Q: The target is ribosomal RNA small subunit methyltransferase G, from Pseudomonadota.

Target sequence: MNEAKLIKLQTNRLISGMEQLALPTENAPIIMAYLLLLQKWNKAYNMTSIDELGQMVTHHALDALAVANHYQGQRIIDVGTGGGIPGFILAIMFPEKHLVLLDAVGKKARFMRQVKRELGLVNTEIVHQRVENYFPEEKFDVVTSRAFSELNQFLQVTAHLGGIKCQYLAMKGPKTETLKSGLPFKQTALWEIKVPFLDVERKLYQFEKTHEN

Starting binder: MLSEAEREKLREKYLRDVKIIARVEQGPEKAEEVYEAAKGMSDERLKRLREAAQKMMISGDPEPLYRVLAE

Backbone model:
Amino acid sequence: MNEAKLIKLQTNRLISGMEQLALPTENAPIIMAYLLLLQKWNKAYNMTSIDELGQMVTHHALDALAVANHYQGQRIIDVGTGGGIPGFILAIMFPEKHLVLLDAVGKKARFMRQVKRELGLVNTEIVHQRVENYFPEEKFDVVTSRAFSELNQFLQVTAHLGGIKCQYLAMKGPKTETLKSGLPFKQTALWEIKVPFLDVERKLYQFEKTHEN
Amino acid sequence: MLSEAEREKLREKYLRDVKIIARVEQGPEKAEEVYEAAKGMSDERLKRLREAAQKMMISGDPEPLYRVLAE
Repeated sequence: MNEAKLIKLQTNRLISGMEQLALPTENAPIIMAYLLLLQKWNKAYNMTSIDELGQMVTHHALDALAVANHYQGQRIIDVGTGGGIPGFILAIMFPEKHLVLLDAVGKKARFMRQVKRELGLVNTEIVHQRVENYFPEEKFDVVTSRAFSELNQFLQVTAHLGGIKCQYLAMKGPKTETLKSGLPFKQTALWEIKVPFLDVERKLYQFEKTHEN
Repeated sequence: MLSEAEREKLREKYLRDVKIIARVEQGPEKAEEVYEAAKGMSDERLKRLREAAQKMMISGDPEPLYRVLAE
């Protein structure tokens, strides 16, 4: 299949998935432009293990879109964002929100700066830091990640980023994970997430701090 | 009814969108040509250009885009 036909096919798949999620579809072309840029960089720098455009539509774009309406608040940080998932998807869908995309890896930060520049995503801020060394002047409304293998590690290294009312959201696979005792967090929700065209169980965990630290 | 500031933001978004889509479908040189032409368009014509660009990406047919550019 030539590239033009593939882009047409995957744009239509993305739109169909967005319709199944009851989301507006006008930004599908911009999401596709993001995925194409990720694919180009992935060929050169191994940004993600998923390098086929159709799988990027399902495993990156639709995965993030499936949880997009769970994000409640205006200042959001995506910790360990990698190539910018879910951060860039959220920034494209919600231009009124401010998205901080944080990653410690230099090539990831360079890629994300190119995405911000090329797509004109003025509502994004790219931070090249280890999260333990990042101390923003203003706390976040939402702290989110798809990057952490363990929920408890995510909560431990990000606790300083939000206040008592901050929504902590972790995007996870099918394995049920539990909050370790002694952390200043409580689980406030767990959702089973259906991602269009993806036959894998996905979970979204929500936490809140039990007291200010 | 959009405020003047909201209208300006929407116009800037449409200008960026048409350039991005043209870059994807037709390459960086054509994207610059489309962007330069779009800067001079009325808000209504720019909106139609943005819609035509999206149709091009969905269908693979650039003709709707060329019609708006040629008006």

A: Every structure and binding outcome here is a prediction from a modelled interface, with nothing measured.

Q: The binder's Lys30, in helix 2, has no steady contact with the target. Does K30R weaken the predicted interaction?

A: Yes, it weakens it. Arg30 makes no steady contact either, and although the binder's Gln54 gains a hydrogen bond to the backbone of the target's Glu26, the contacts don't explain the loss. The starting design remains the incumbent.

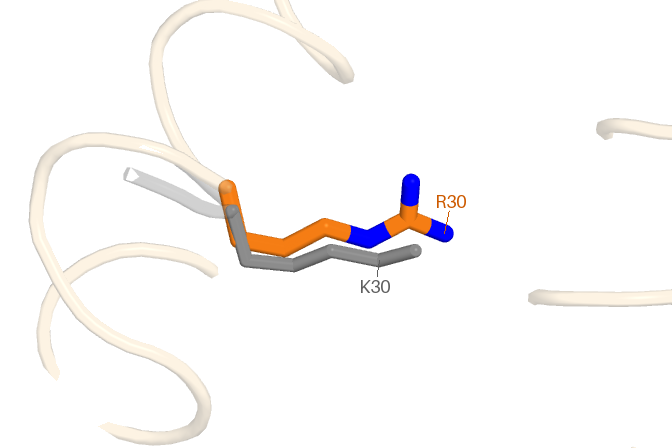
K30R, with no target residue near enough to draw; close-ups show old side chains in gray, new ones in orange and target residues in blue. Dashes in these pictures mark polar contacts in a single prediction; the text goes by what most predictions agree on, which may be fewer bonds.

Q: Tyr35, also in the binder's helix 2, has no lasting hold on the target. Is Y35H a predicted gain or loss?

A: Seemingly a gain, and this design becomes the incumbent. His35 also stays off the target, so any benefit is presumably indirect.

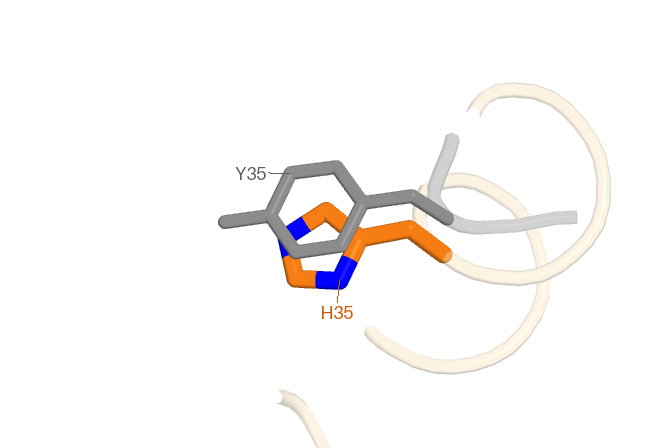
Y35H, with no target residue within drawing range.

Q: Arg23 in binder helix 1 grazes the target's Glu118. Ile58 in helix 3 rests against the target's Ile15 and hydrogen-bonds through its backbone to Asn12. Could R23K with I58V boost predicted binding?

A: No, it likely reduces binding sharply. The shorter Val58 keeps the backbone bond but loses Ile15. Lys23 forms a salt bridge with Glu118, and the binder's Arg50 forms one with the target's Glu26, yet these apparently don't compensate. Neither replacement can be blamed alone.

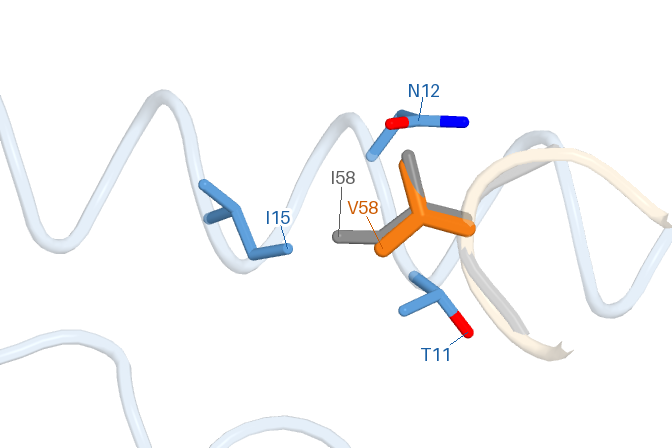
I58V beside the target's Thr11, Asn12 and Ile15.

Q: In binder helix 1, Arg16 lies against the target's Gly120, and Asp17 against its Ile30. Weaker or stronger in the model: the binder with R16G and D17Y?

A: Much weaker, with no reliable placement on the target. Glycine removes a contacting side chain and tends to loosen helices, while tyrosine adds considerable bulk; either might be responsible.

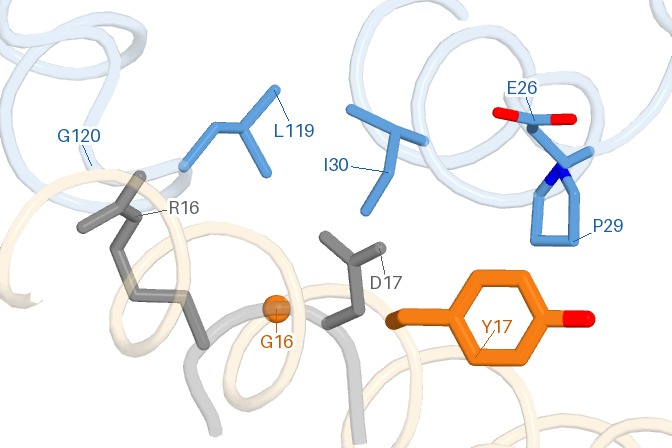
R16G and D17Y with the target's Glu26, Pro29, Ile30, Leu119 and Gly120.

Q: Binder Asp17 sits on the target's Ile30, and Arg50, in helix 3, hydrogen-bonds to the backbone of the target's Glu26. Do D17L and R50K weaken the predicted interaction?

A: Yes, severely, and the binding geometry becomes uncertain. Leucine looks like a natural partner for isoleucine, but it gives up aspartate's charge, and lysine lacks arginine's branched array of hydrogen-bond donors. Either difference could matter.

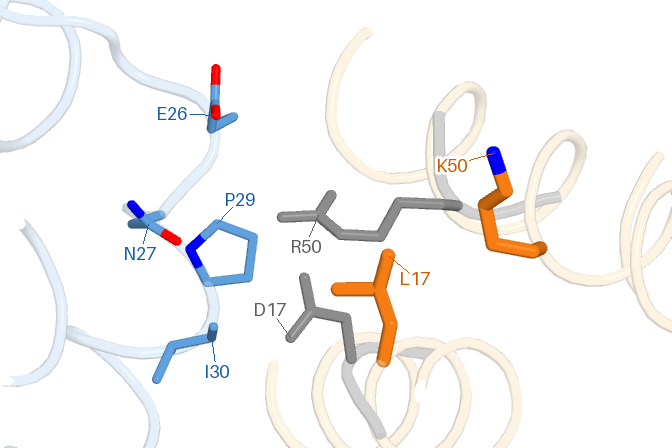
D17L and R50K with the target's Glu26, Asn27, Pro29 and Ile30.

Q: In binder helix 1, Arg16 contacts the target's Gly120, and Glu25 just brushes its Ile7. Is R16H with E25Q a predicted gain or loss?

A: Seemingly a large loss, with no trustworthy bound arrangement. Both designs that replace Arg16 fare badly, suggesting that its reach or charge matters, though each carries a second replacement.

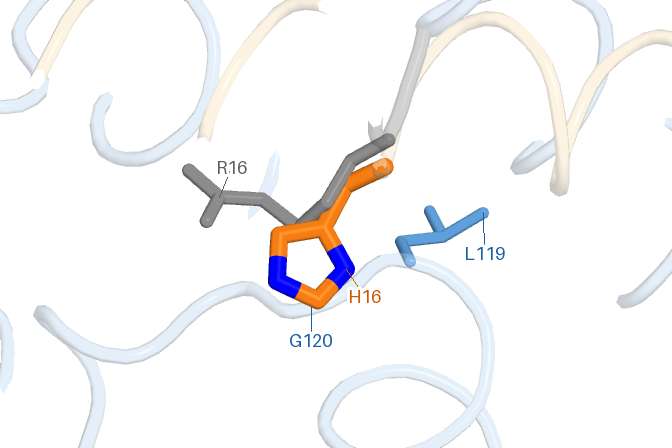
R16H near the target's Leu119 and Gly120.

Q: Val24 in binder helix 1 nestles among the target's Ile7, Ala33 and Leu36. Ser59 in helix 3 makes a backbone hydrogen bond to the target's Lys8. Could V24L with S59A boost predicted binding?

A: No, it likely reduces it greatly. Leu24 only skims the target's Pro29, Ala33 and Leu36, and Ala59 loses steady contact. The binder's Ile58 loses its bond to Asn12, Gln54 leaves Pro29, and polar contacts rearrange around the target's Lys8 and Glu26. Leucine may be too long for valine's niche, displacing the binder.

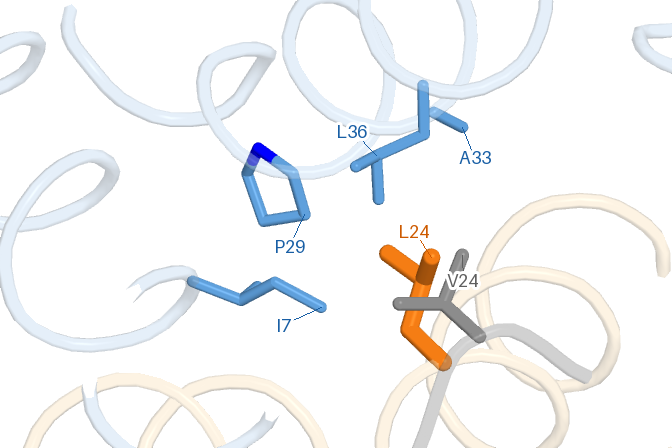
V24L among the target's Ile7, Pro29, Ala33 and Leu36.

Q: Gly60, in the binder loop after helix 3, hardly touches the target's Lys8. Weaker or stronger in the model: the binder with G60P?

A: Weaker. Pro60 packs against Lys8, which also gains a salt bridge from binder Glu25 and a backbone hydrogen bond from Met56. But binder Val24 loses the target's Ile7, Ile58 loses Ile15, and Gln54 replaces Arg50 in bonding to the target's Glu26 backbone. Proline probably distorts a turn suited to flexible glycine, at the expense of hydrophobic packing.

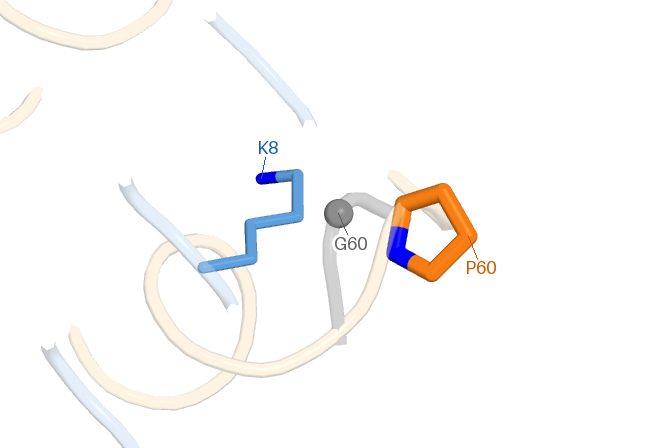
G60P next to the target's Lys8.

Q: Binder Ile58 touches the target's Ile15 and bonds through its backbone to Asn12, while Leu65, in helix 4, has no steady target contact. Do I58V and L65F weaken the predicted interaction?

A: No, it tightens, and both replacements join Y35H in the incumbent. Val58 again keeps Asn12 and gives up Ile15, and Phe65 stays off the target, so the contacts leave the gain unexplained. Phenylalanine might improve the binder's internal packing. Valine is evidently tolerated here, which casts some suspicion on R23K in the earlier pairing.

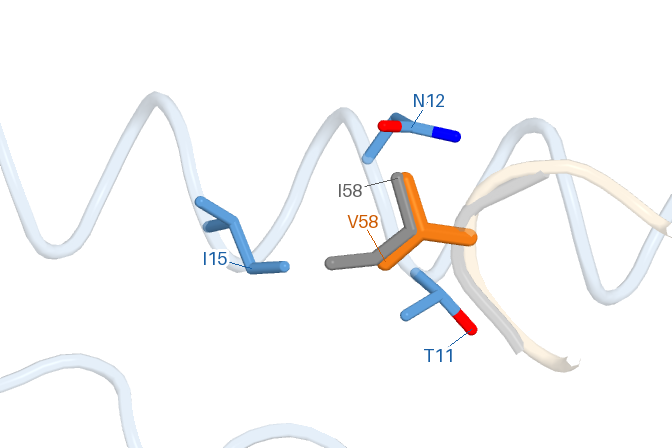
I58V with the target's Thr11, Asn12 and Ile15.

Q: In this incumbent, Arg23 forms a salt bridge with the target's Glu118. Is R23M a predicted gain or loss?

A: Seemingly a large loss. The binder adopts a different pose, with Met23 against the target's Ala33 and Leu36. Arginine may help set the orientation, whereas a nonpolar side chain favors the hydrophobic patch. Charge may not be the whole story, since the Lys23 design also scores poorly despite its salt bridge.

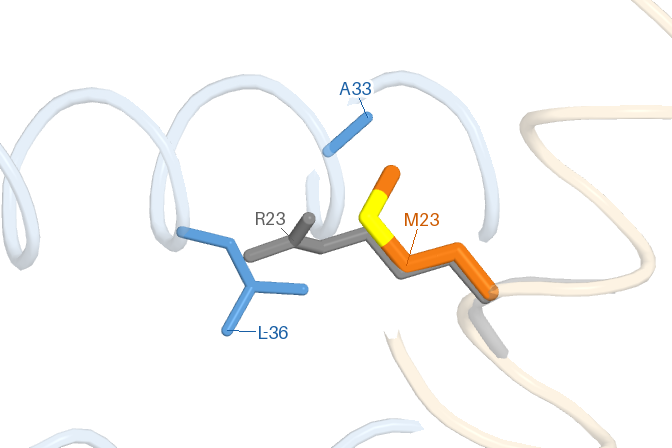
R23M with the target's Ala33 and Leu36, the old binder overlaid on the new pose.

Q: Ile21 in binder helix 1 and Gln54 in helix 3 both lean on the target's Pro29. Could I21M with Q54F boost predicted binding?

A: Yes, it likely does, and both are carried into the incumbent. Met21 keeps Pro29, while Phe54 spans the target's Ile15, Glu26 and Pro29. The aromatic ring plausibly covers this largely nonpolar patch better than glutamine, and reaches the Ile15 that Val58 misses, though Met21 may contribute. The gain comes even though binder Arg23 loses its salt bridge and Met57 loses the target's Met32.

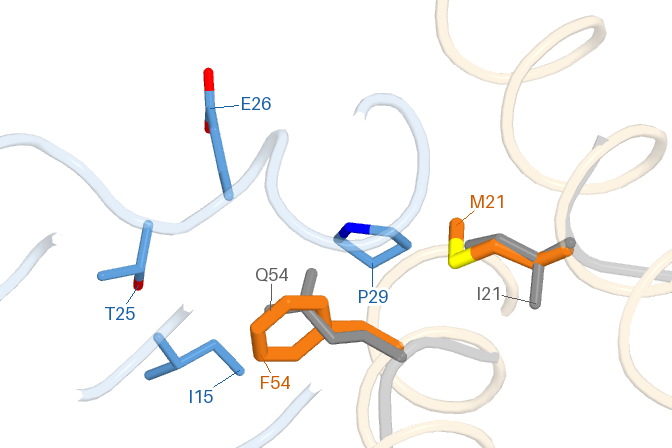
Q54F and I21M with the target's Ile15, Thr25, Glu26 and Pro29.

Q: Glu12 and Ala22, in binder helix 1, make no steady target contacts. Weaker or stronger in the model: the binder with E12R and A22M?

A: Neither, so the incumbent stands. Arg12 and Met22 don't engage the target either, which probably explains why a charge reversal and extra bulk matter so little.

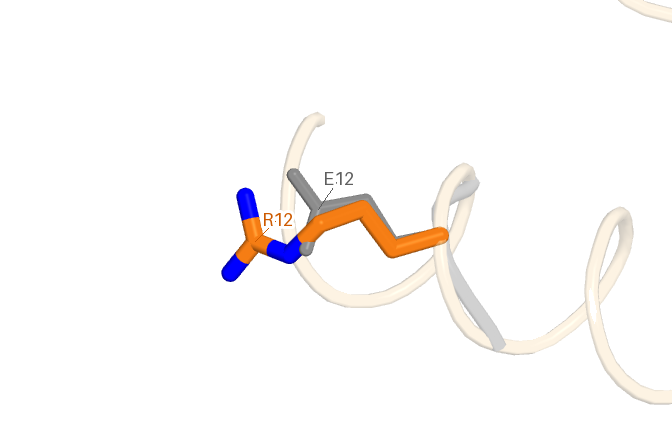
E12R, with no target residue close enough to show.

Q: Like Glu12, Gln26 in binder helix 1 has no persistent target contact. Do E12R and Q26L weaken the predicted interaction?

A: No, it is essentially unaffected, and neither replacement is kept. Both new side chains remain out of steady contact, again suggesting that position 12 tolerates either charge.

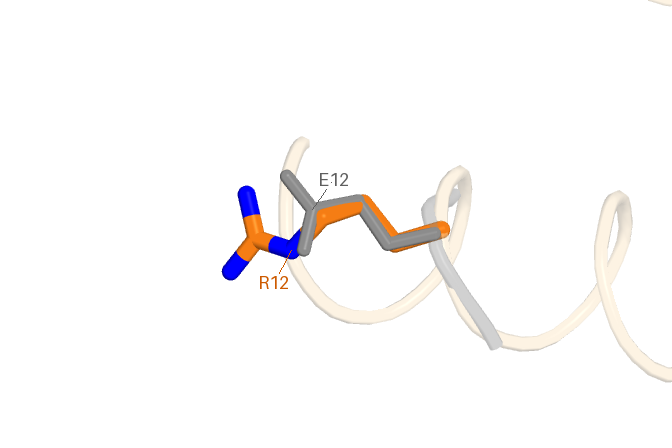
E12R, with no target residue nearby to draw.

Q: Binder Phe54 covers the target's Ile15, Glu26 and Pro29, and Gly60 grazes its Lys8. Is F54M with G60I a predicted gain or loss?

A: Seemingly a large loss. Met54 retains Glu26 and Pro29 but misses Ile15, and Ile60 still only grazes Lys8. Binder Arg23 regains its salt bridge, and Glu25 and Met56 make polar contacts with Lys8, to no net benefit. Losing the ring and putting a branched residue in the turn may both cost something.

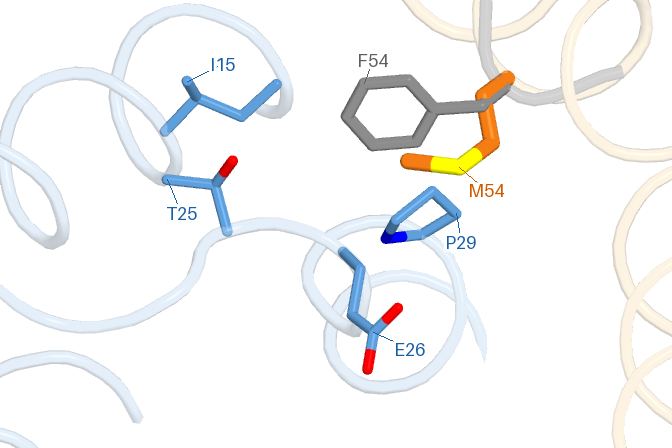
F54M with the target's Ile15, Thr25, Glu26 and Pro29.

Q: In binder helix 3, Arg50 bonds to the target's Glu26 backbone, and Met57 rests on its Pro29. Could R50N with M57L boost predicted binding?

A: No, it likely cuts binding heavily, leaving no dependable pose. Asparagine may be too short to reach Glu26, and branched leucine may fit less well than flexible methionine. Both designs that replace Arg50 lose a clear pose, though neither changes it alone.

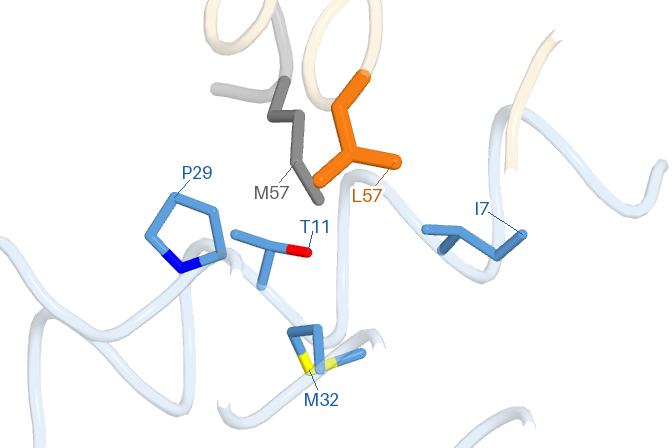
M57L with the target's Ile7, Thr11, Pro29 and Met32.

Q: Take binder Phe54 again, on the target's Ile15, Glu26 and Pro29, and Gly60, at the edge of its Lys8. Weaker or stronger in the model: the binder with F54Q and G60A?

A: Weaker. Gln54 touches only Pro29, Ala60 scarcely meets Lys8, and binder Arg23 recovers its salt bridge with the target's Glu118. Met21 is still present, so this supports a role for the Phe54 ring, though losing glycine could also explain the drop.

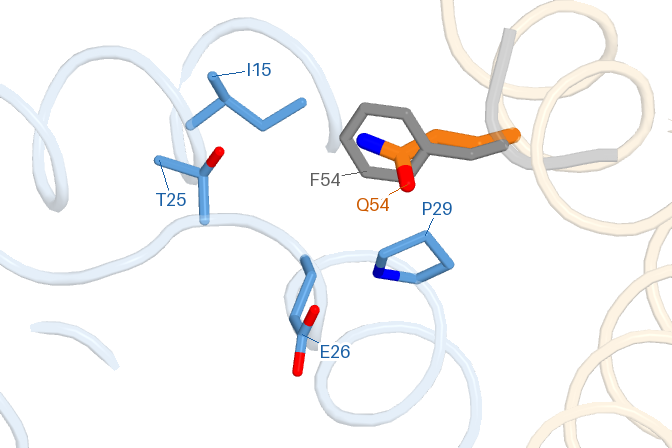
F54Q with the target's Ile15, Thr25, Glu26 and Pro29.

Q: Which design is best overall?

A: The one carrying I21M, Y35H, Q54F, I58V and L65F. It is predicted to bind far better than the start, with a confidently modelled interface.

Final binder: MLSEAEREKLREKYLRDVKIMARVEQGPEKAEEVHEAAKGMSDERLKRLREAAFKMMVSGDPEPFYRVLAE

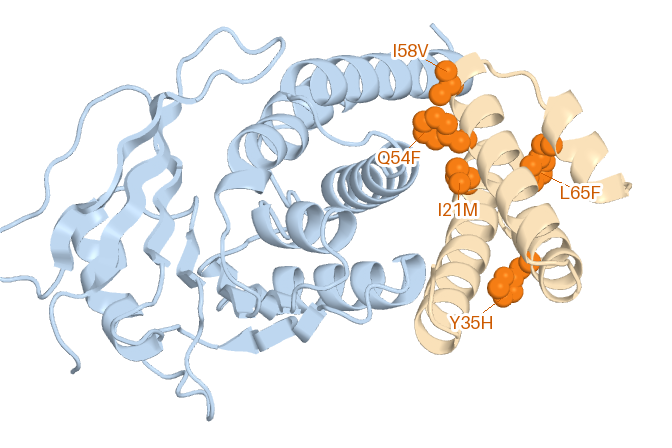
The whole final complex, with the target in pale blue, the binder in pale orange and side chains that differ from the start as orange spheres.

Q: What does this target want from a binder?

A: The predictions favor hydrophobic packing from helices 1 and 3, edged by hydrogen bonds. Binder Met21, Phe54 and Met57 gather around the target's Pro29, with an aromatic ring at 54 extending to Ile15. Compact Val24 fits the target's Ile7, Ala33 and Leu36, Ile20 meets its Ile30 and Leu119, and Asp17 also lies against Ile30.

At the edges, long polar side chains appear suitable: binder Lys13 bonds to the target's Asn27, and Arg16 and Arg50 to the backbones of its Gly120 and Glu26. Position 58 bonds to the target's Asn12 through its backbone, with either valine or isoleucine. Away from the interface, His35 is favored and Phe65 may help.

The predictions argue against replacing Arg23, even without its salt bridge, or Gly60 in the turn. More tentatively, because the evidence comes from paired replacements, they disfavor enlarging Val24, removing the Phe54 ring, or changing Arg16, Asp17 or Arg50. Above all, they warn against trading hydrophobic fit for extra salt bridges, which repeatedly appear in designs predicted to bind more weakly.